# Editing a minibinder against a SUKH-4 family immunity protein

The starting design is a 63-residue minibinder that rests two helices against a SUKH-4 family immunity protein from Streptomyces. Every structure here is computed, and every binding outcome is inferred from those structures rather than measured.

Target sequence: MTAPADFLRDVGIPARPNPWFDLVDGSPEQARTLGEAYDDLRERWTDLPEGAENWLLLDMVPYDDIALDGVTGVVHCLPGDESATYPLNKDLPSFAHFLRLLEEERPNYDFDSELGNIDPERAAARLTERMREIDPAALEVNHSRWHDILEYVAEPEAR

Starting binder: RKPFKDPKKREAFRERIIRKLRLRYRNGLNGPFAFPDYRPILFILLKYFSREEVEEIFEEAER

A model of the two together, with the target as the first chain:
Amino acid sequence: MTAPADFLRDVGIPARPNPWFDLVDGSPEQARTLGEAYDDLRERWTDLPEGAENWLLLDMVPYDDIALDGVTGVVHCLPGDESATYPLNKDLPSFAHFLRLLEEERPNYDFDSELGNIDPERAAARLTERMREIDPAALEVNHSRWHDILEYVAEPEAR
Amino acid sequence: RKPFKDPKKREAFRERIIRKLRLRYRNGLNGPFAFPDYRPILFILLKYFSREEVEEIFEEAER
Repeated sequence: MTAPADFLRDVGIPARPNPWFDLVDGSPEQARTLGEAYDDLRERWTDLPEGAENWLLLDMVPYDDIALDGVTGVVHCLPGDESATYPLNKDLPSFAHFLRLLEEERPNYDFDSELGNIDPERAAARLTERMREIDPAALEVNHSRWHDILEYVAEPEAR
Repeated sequence: RKPFKDPKKREAFRERIIRKLRLRYRNGLNGPFAFPDYRPILFILLKYFSREEVEEIFEEAER
């Protein structure tokens, strides 16, 4: 297995920055696994299965860690508030596909002063439909970060 | 909406957020939180903290 950045590129995750995740770049200073990132991993998240120390870090956004279980292929979310972990996506290609869908709809929810939003509620509905086609179990997790992201897409409060 | 049961965990989460924001600032010369990129992060943080608390978090991280 090559560096995480090479692996992420191979599954088609967009190279340009996205607002939701800060994907790892494979620098030698960066921890590659949860066990490398945390010497107190199981004190922070007490519900982790055997072998979670070997999960590959994909992202360490301010509020979540995202990690790939190389044995099962499942992409997990480890919430930064140390609440219970959960499966974010069934596999890395599904995770990457969700990110691509969000990029396709970005003009419809990106609120900088020079872009218009066409119909944010319809954008959220399209995203939800497509996500359910790709990885329906991902949206069945009640506390999934995907629901927060879809809520943001749907609610264009003010610029 | 996401209540903290343990004040120590709330403070640890606040400190984690500040640390991660500082790393993003160091990695982007134009700032990883340039408008509008901070809005999704702000939206998520407001599920845990008040607006005033989030403003304090951003201010502290910018040091």

On binder helix 1, Phe13 lies against target Tyr63, Gly80 and Asp81, while Arg16 reaches target Tyr38, Asp65 and the backbone around Pro62. On helix 2, Pro40, Phe43 and Ile44 cover a patch including target Trp20, Tyr63 and Tyr152, and Lys47 pairs with target Asp148 and Glu151.

Each trial edits the template, meaning the best binder so far.

## Trial 1: Phe13Gln/Arg16Tyr/Lys47Arg

Grafting Phe13Gln/Arg16Tyr/Lys47Arg onto the template greatly loosens its predicted grip. No reliable pose emerges, so the new contacts are unknown. Binder position 47 stays positive, but 13 loses its aromatic ring and 16 loses the charge that pairs with target Asp65, making those the likelier causes.

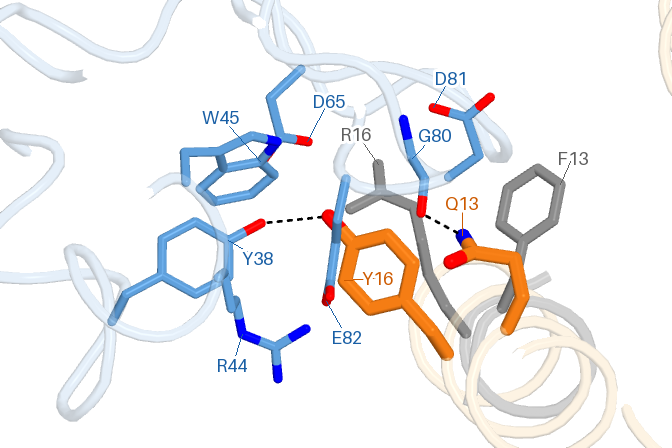
Arg16Tyr and Phe13Gln, with old side chains gray, new ones orange and target residues, including Tyr38, Asp65 and Asp81, blue. Dashes in these pictures mark polar contacts in a single prediction; the text counts only contacts that most of the models share.

## Trial 2: Phe13Gly/Ile41Val

Relative to the template, Phe13Gly/Ile41Val gives a much poorer predicted binder. Glycine only grazes target Gly80, where phenylalanine also covers Tyr63 and Asp81. Binder Val41 gains packing against target Pro62, so the missing ring is the stronger suspect. Glycine also tends to destabilize helices.

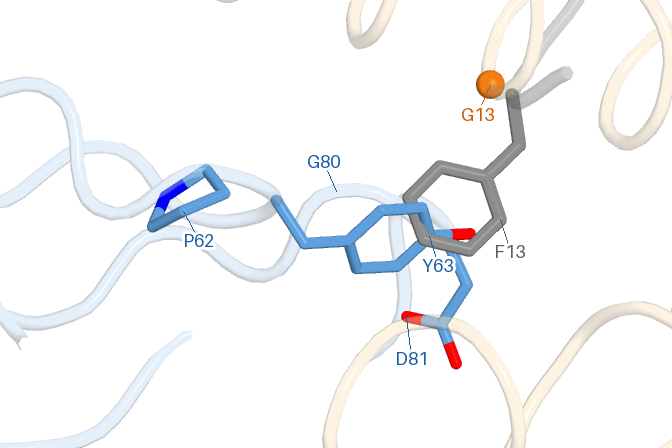
Phe13Gly beside target Tyr63, Gly80 and Asp81.

## Trial 3: Lys20Arg/Arg24Asn/Lys47Arg

After Lys20Arg/Arg24Asn/Lys47Arg, the computed affinity is lower. Binder Arg20 adds a hydrogen bond to the backbone of target Met60, and binder Arg47 preserves the lysine's salt bridges. The short, neutral Asn24, however, gives up the salt bridge to target Asp22, which may outweigh the gain.

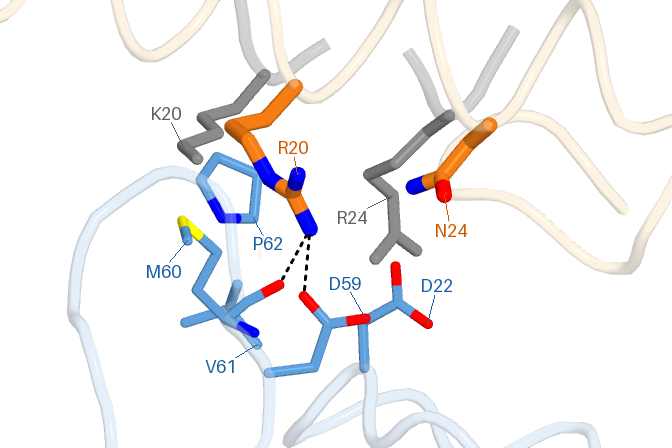
Lys20Arg and Arg24Asn near target Asp22, Met60 and Pro62.

## Trial 4: Pro40Phe/Lys47Ile

Adding Pro40Phe/Lys47Ile to the template sharply weakens its modelled hold. Binder Phe40 leaves target Pro19 but reaches Tyr63 and Ile149, keeping Trp20 and Tyr152. Binder Ile47 cannot form salt bridges with target Asp148 and Glu151. That loss is a plausible cause, though the edits are not tested separately.

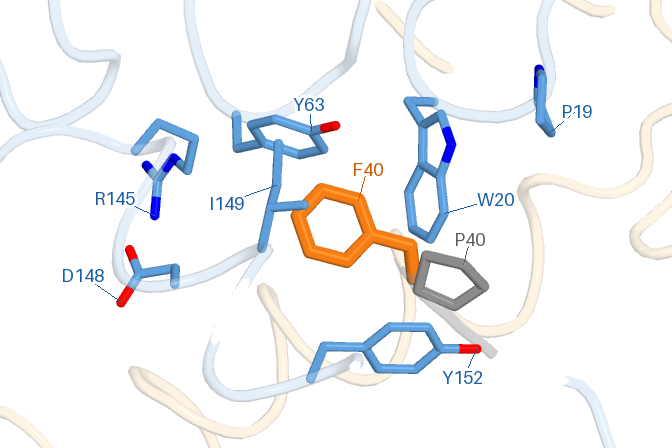
Pro40Phe among target Trp20, Tyr63, Ile149 and Tyr152.

## Trial 5: Phe4Met/Pro36Glu/Lys47Val

Compared with the template, Phe4Met/Pro36Glu/Lys47Val is predicted to bind less well. Binder Met4 still lies against target Asp81, and binder Glu36 gains a salt bridge to target Arg106. Valine at 47 makes no lasting contact, again suggesting that the target's acidic Asp148 and Glu151 prefer a long, positive partner.

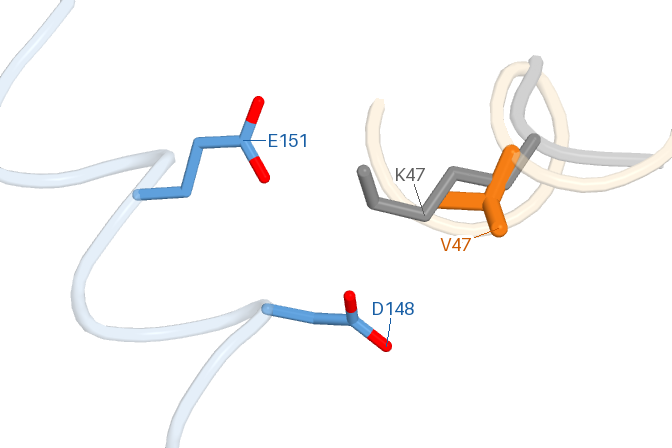
Lys47Val opposite target Asp148 and Glu151.

## Trial 6: Phe43Met/Ile44Ala

With Phe43Met/Ile44Ala, the expected affinity is far lower, and the binder cannot be placed with confidence. The template's Phe43 covers target Glu151 and Tyr152, while its Ile44 fits against target Tyr63, Arg145 and Asp148. A flexible methionine and a small alanine probably fill this surface poorly.

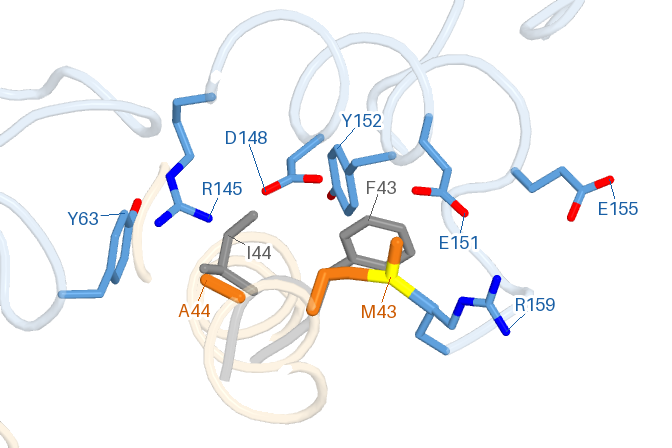
Phe43Met and Ile44Ala with target Tyr63, Asp148 and Tyr152.

## Trial 7: Leu21Tyr/Phe43Val

Introducing Leu21Tyr/Phe43Val loosens the predicted grip considerably. Binder Tyr21 touches target Pro62 as leucine does, finding no new partner for its bulk. Binder Val43 retains target Tyr152 but loses Glu151. Valine's shorter reach and weaker preference for helices could both contribute.

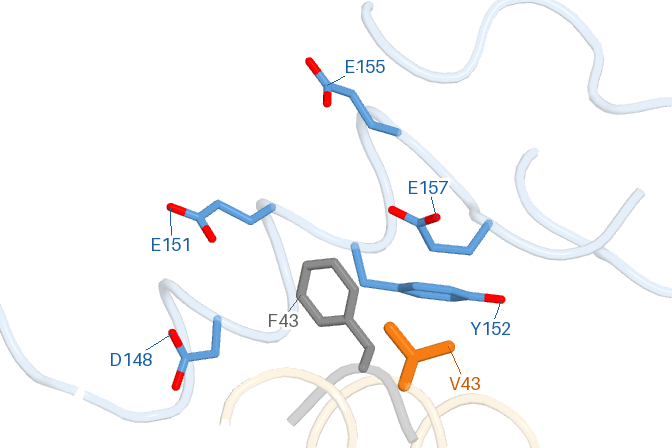
Phe43Val beside target Glu151 and Tyr152.

## Trial 8: Phe13Glu/Pro40Ala/Ile44Val

Against the template, Phe13Glu/Pro40Ala/Ile44Val makes a far poorer binder in the prediction. With no dependable pose, only the old contacts offer clues. Glutamate would put a negative charge near target Asp81, inviting repulsion, while the other edits trim the packing surface of helix 2.

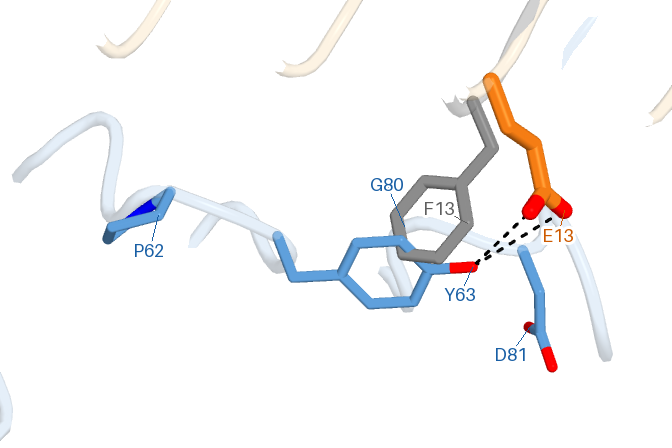
Phe13Glu near target Tyr63, Gly80 and Asp81.

## Trial 9: Ile41His/Tyr48Phe

After Ile41His/Tyr48Phe, the modelled affinity drops steeply. Binder position 41, previously marginal, now presses against target Trp20, Val61 and Pro62 and hydrogen bonds to Tyr63. But the pose moves, binder Arg16 loses its bonds to the target backbone, and binder Phe48 lacks the hydroxyl that bonds to target Arg145. New contacts can evidently come at the expense of more useful ones.

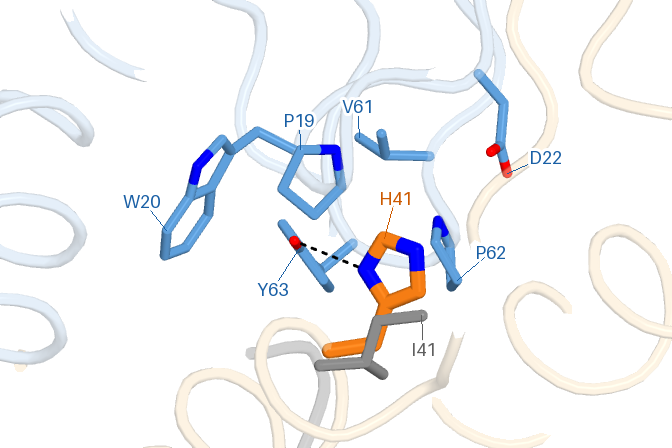
Ile41His among target Trp20, Val61, Pro62 and Tyr63.

## Trial 10: Lys20Arg/Ile41Val/Tyr48Leu

Grafting Lys20Arg/Ile41Val/Tyr48Leu onto the template weakens its computed hold. Binder Arg20 adds hydrogen bonds to target Tyr38 and the backbone of Met60 and Val61, plus a salt bridge to Asp65. Position 41 remains marginal. Binder Leu48 loses the tyrosine's contacts with target Asp81 and Arg145, possibly costing more than the arginine supplies.

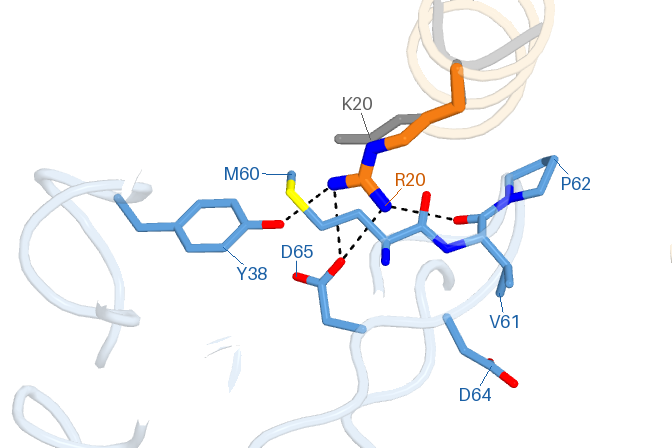
Lys20Arg with target Tyr38, Met60, Val61 and Asp65.

## Trial 11: Arg16Lys/Asp37Ser/Phe43His

Relative to the template, Arg16Lys/Asp37Ser/Phe43His yields a poorer predicted binder. Binder Lys16 still reaches target Tyr38 and Asp65 but loses the backbone bonds, suggesting that charge alone cannot replace arginine's broad array of hydrogen-bond donors. Binder Ser37 drops the salt bridge to target Arg106, binder His43 gains hydrogen bonds, and the pose shifts, so the cause remains uncertain.

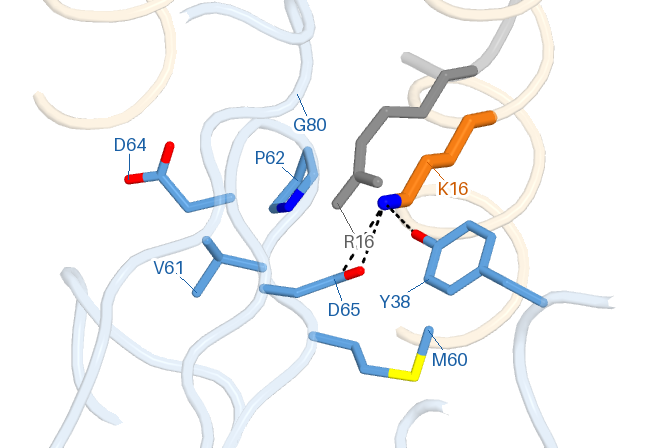
Arg16Lys near target Tyr38, Pro62, Asp64 and Asp65.

## Trial 12: Ala12Asn/Lys20Arg/Pro40Phe

After Ala12Asn/Lys20Arg/Pro40Phe, the predicted affinity is higher. Where binder Lys20 simply rests against target Met60 and Pro62, arginine also engages Tyr38, Asp65 and the loop backbone. Binder Phe40 spreads across target Trp20, Tyr63, Asp148, Ile149 and Tyr152, a largely hydrophobic patch suited to a ring. Binder Asn12 just brushes target Glu82. The pose shifts, and binder Tyr48 loses its bond to target Arg145.

Lys20Arg and Pro40Phe appear in earlier losing variants, each time alongside an edit that removes a salt bridge or hydrogen bond. Those companions may mask a benefit, but no single edit can be credited. All three carry forward into the new template.

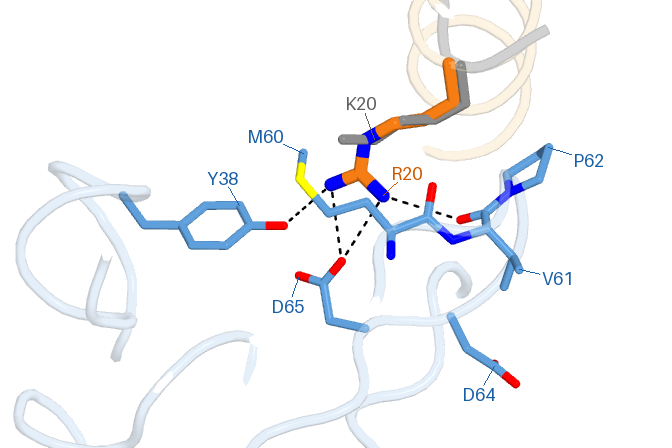
Lys20Arg beside target Tyr38, Met60, Val61 and Asp65.

## Trial 13: Lys9Thr/Ile17Ser

Adding Lys9Thr/Ile17Ser to the template improves its modelled grip. Binder Thr9 touches target Asp81 as well as Glu82, the lysine's partner, while binder Ser17 largely withdraws from target Pro62. Binder Arg20 gains packing against target Val61, and binder Phe40 against target Arg145. Smaller side chains may let their neighbours settle, though the contacts do not clearly explain the gain. Both edits join the template.

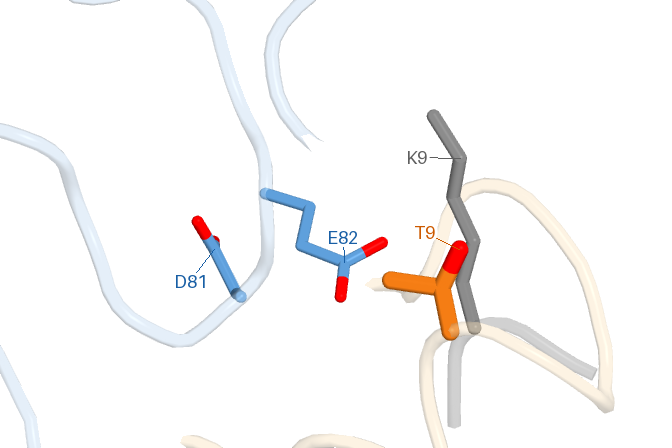
Lys9Thr next to target Asp81 and Glu82.

## Trial 14: Phe4His/Arg20Asn

Compared with the updated template, Phe4His/Arg20Asn is expected to bind far less well. Binder Asn20 bonds to the backbone of target Met60 and Val61 but loses Tyr38 and Asp65, consistent with a need for arginine's length and charge. Binder His4 also keeps little contact with target Asp81 and may share the blame.

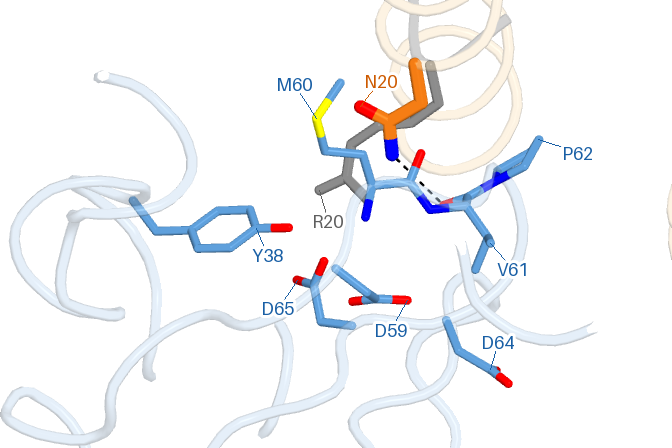
Arg20Asn near target Tyr38, Met60, Val61 and Asp65.

## Trial 15: Arg16Tyr/Phe43Gln/Tyr48Lys

With Arg16Tyr/Phe43Gln/Tyr48Lys, the computed affinity is much lower. In a shifted pose, binder Tyr16 lies along target Met60, Pro62 and Tyr63, abandoning Tyr38, Asp65 and most of the arginine's backbone bonds. Binder Gln43 and Lys48 stay in contact with the target, so position 16 is the leading suspect, although their lost rings could also matter.

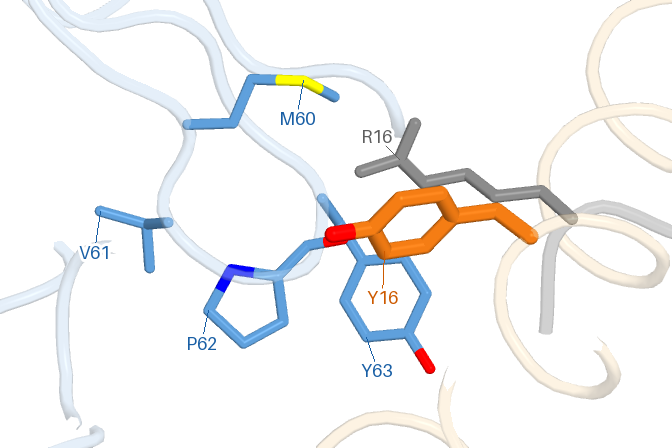
Arg16Tyr with target Met60, Pro62 and Tyr63, the old binder superimposed on the new pose.

## Trial 16: Phe13Asp/Arg16Tyr/Asp37Ser

Grafting Phe13Asp/Arg16Tyr/Asp37Ser onto the template greatly loosens its predicted grip, leaving no trustworthy pose. Binder Asp37 only skims target Pro19 in this template, so the damage probably comes from helix 1. There an acid replaces the ring beside target Asp81, and target Asp65 loses a positive partner.

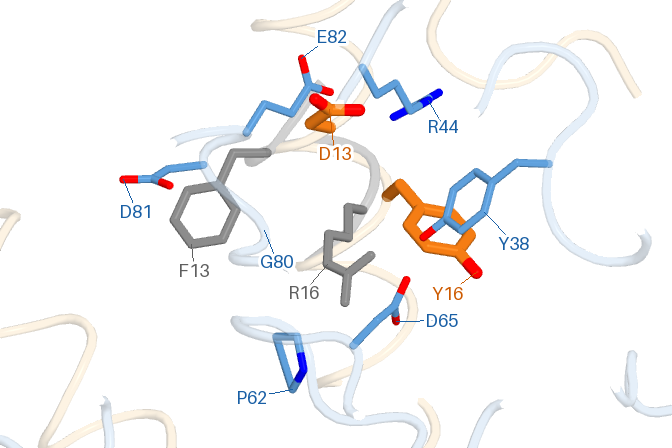
Arg16Tyr and Phe13Asp near target Tyr38, Asp65 and Asp81, the variant superimposed on the template's pose.

## The resulting design and what the target wants

The best design comes from trial 13 and carries Lys9Thr/Ala12Asn/Ile17Ser/Lys20Arg/Pro40Phe. It is predicted to bind far better than the start, with a confidently modelled interface.

Final binder: RKPFKDPKTRENFRERSIRRLRLRYRNGLNGPFAFPDYRFILFILLKYFSREEVEEIFEEAER

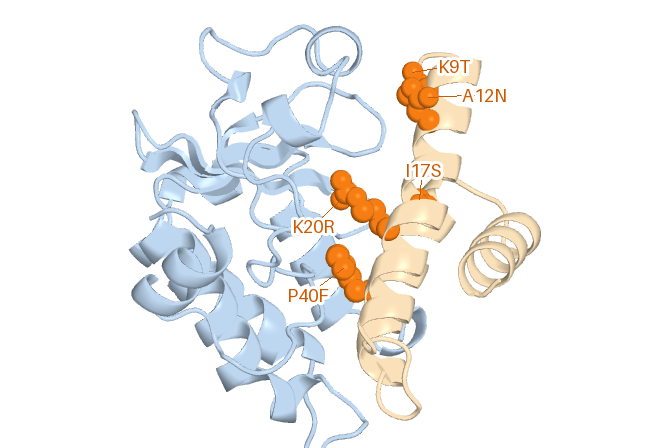
The final complex, with the target pale blue, the binder pale orange and side chains changed from the start as orange spheres.

On binder helix 1, the predictions favor arginines at 16 and 20, where they pair with target Asp65 and hydrogen bond to Tyr38 and the loop backbone. They favor phenylalanine at 13, against target Tyr63, Gly80 and Asp81. Small polar residues at 9, 12 and 17 are accommodated, though their separate contributions are unknown.

On helix 2, they favor phenylalanines at 40 and 43 and isoleucine at 44, covering the target surface around Trp20, Tyr63 and Tyr152, with tyrosine at 48 beside target Asp81. Long positive side chains at binder positions 24 and 47 complement target Asp22, Asp148 and Glu151.

Because every trial combines edits, the cautions are inferences too. The predictions discourage glycine or polar residues at 13, replacing arginine at 16 even with lysine, histidine at 41, smaller side chains at 43, 44 or 48, and removing the positive charge at 20, 24 or 47.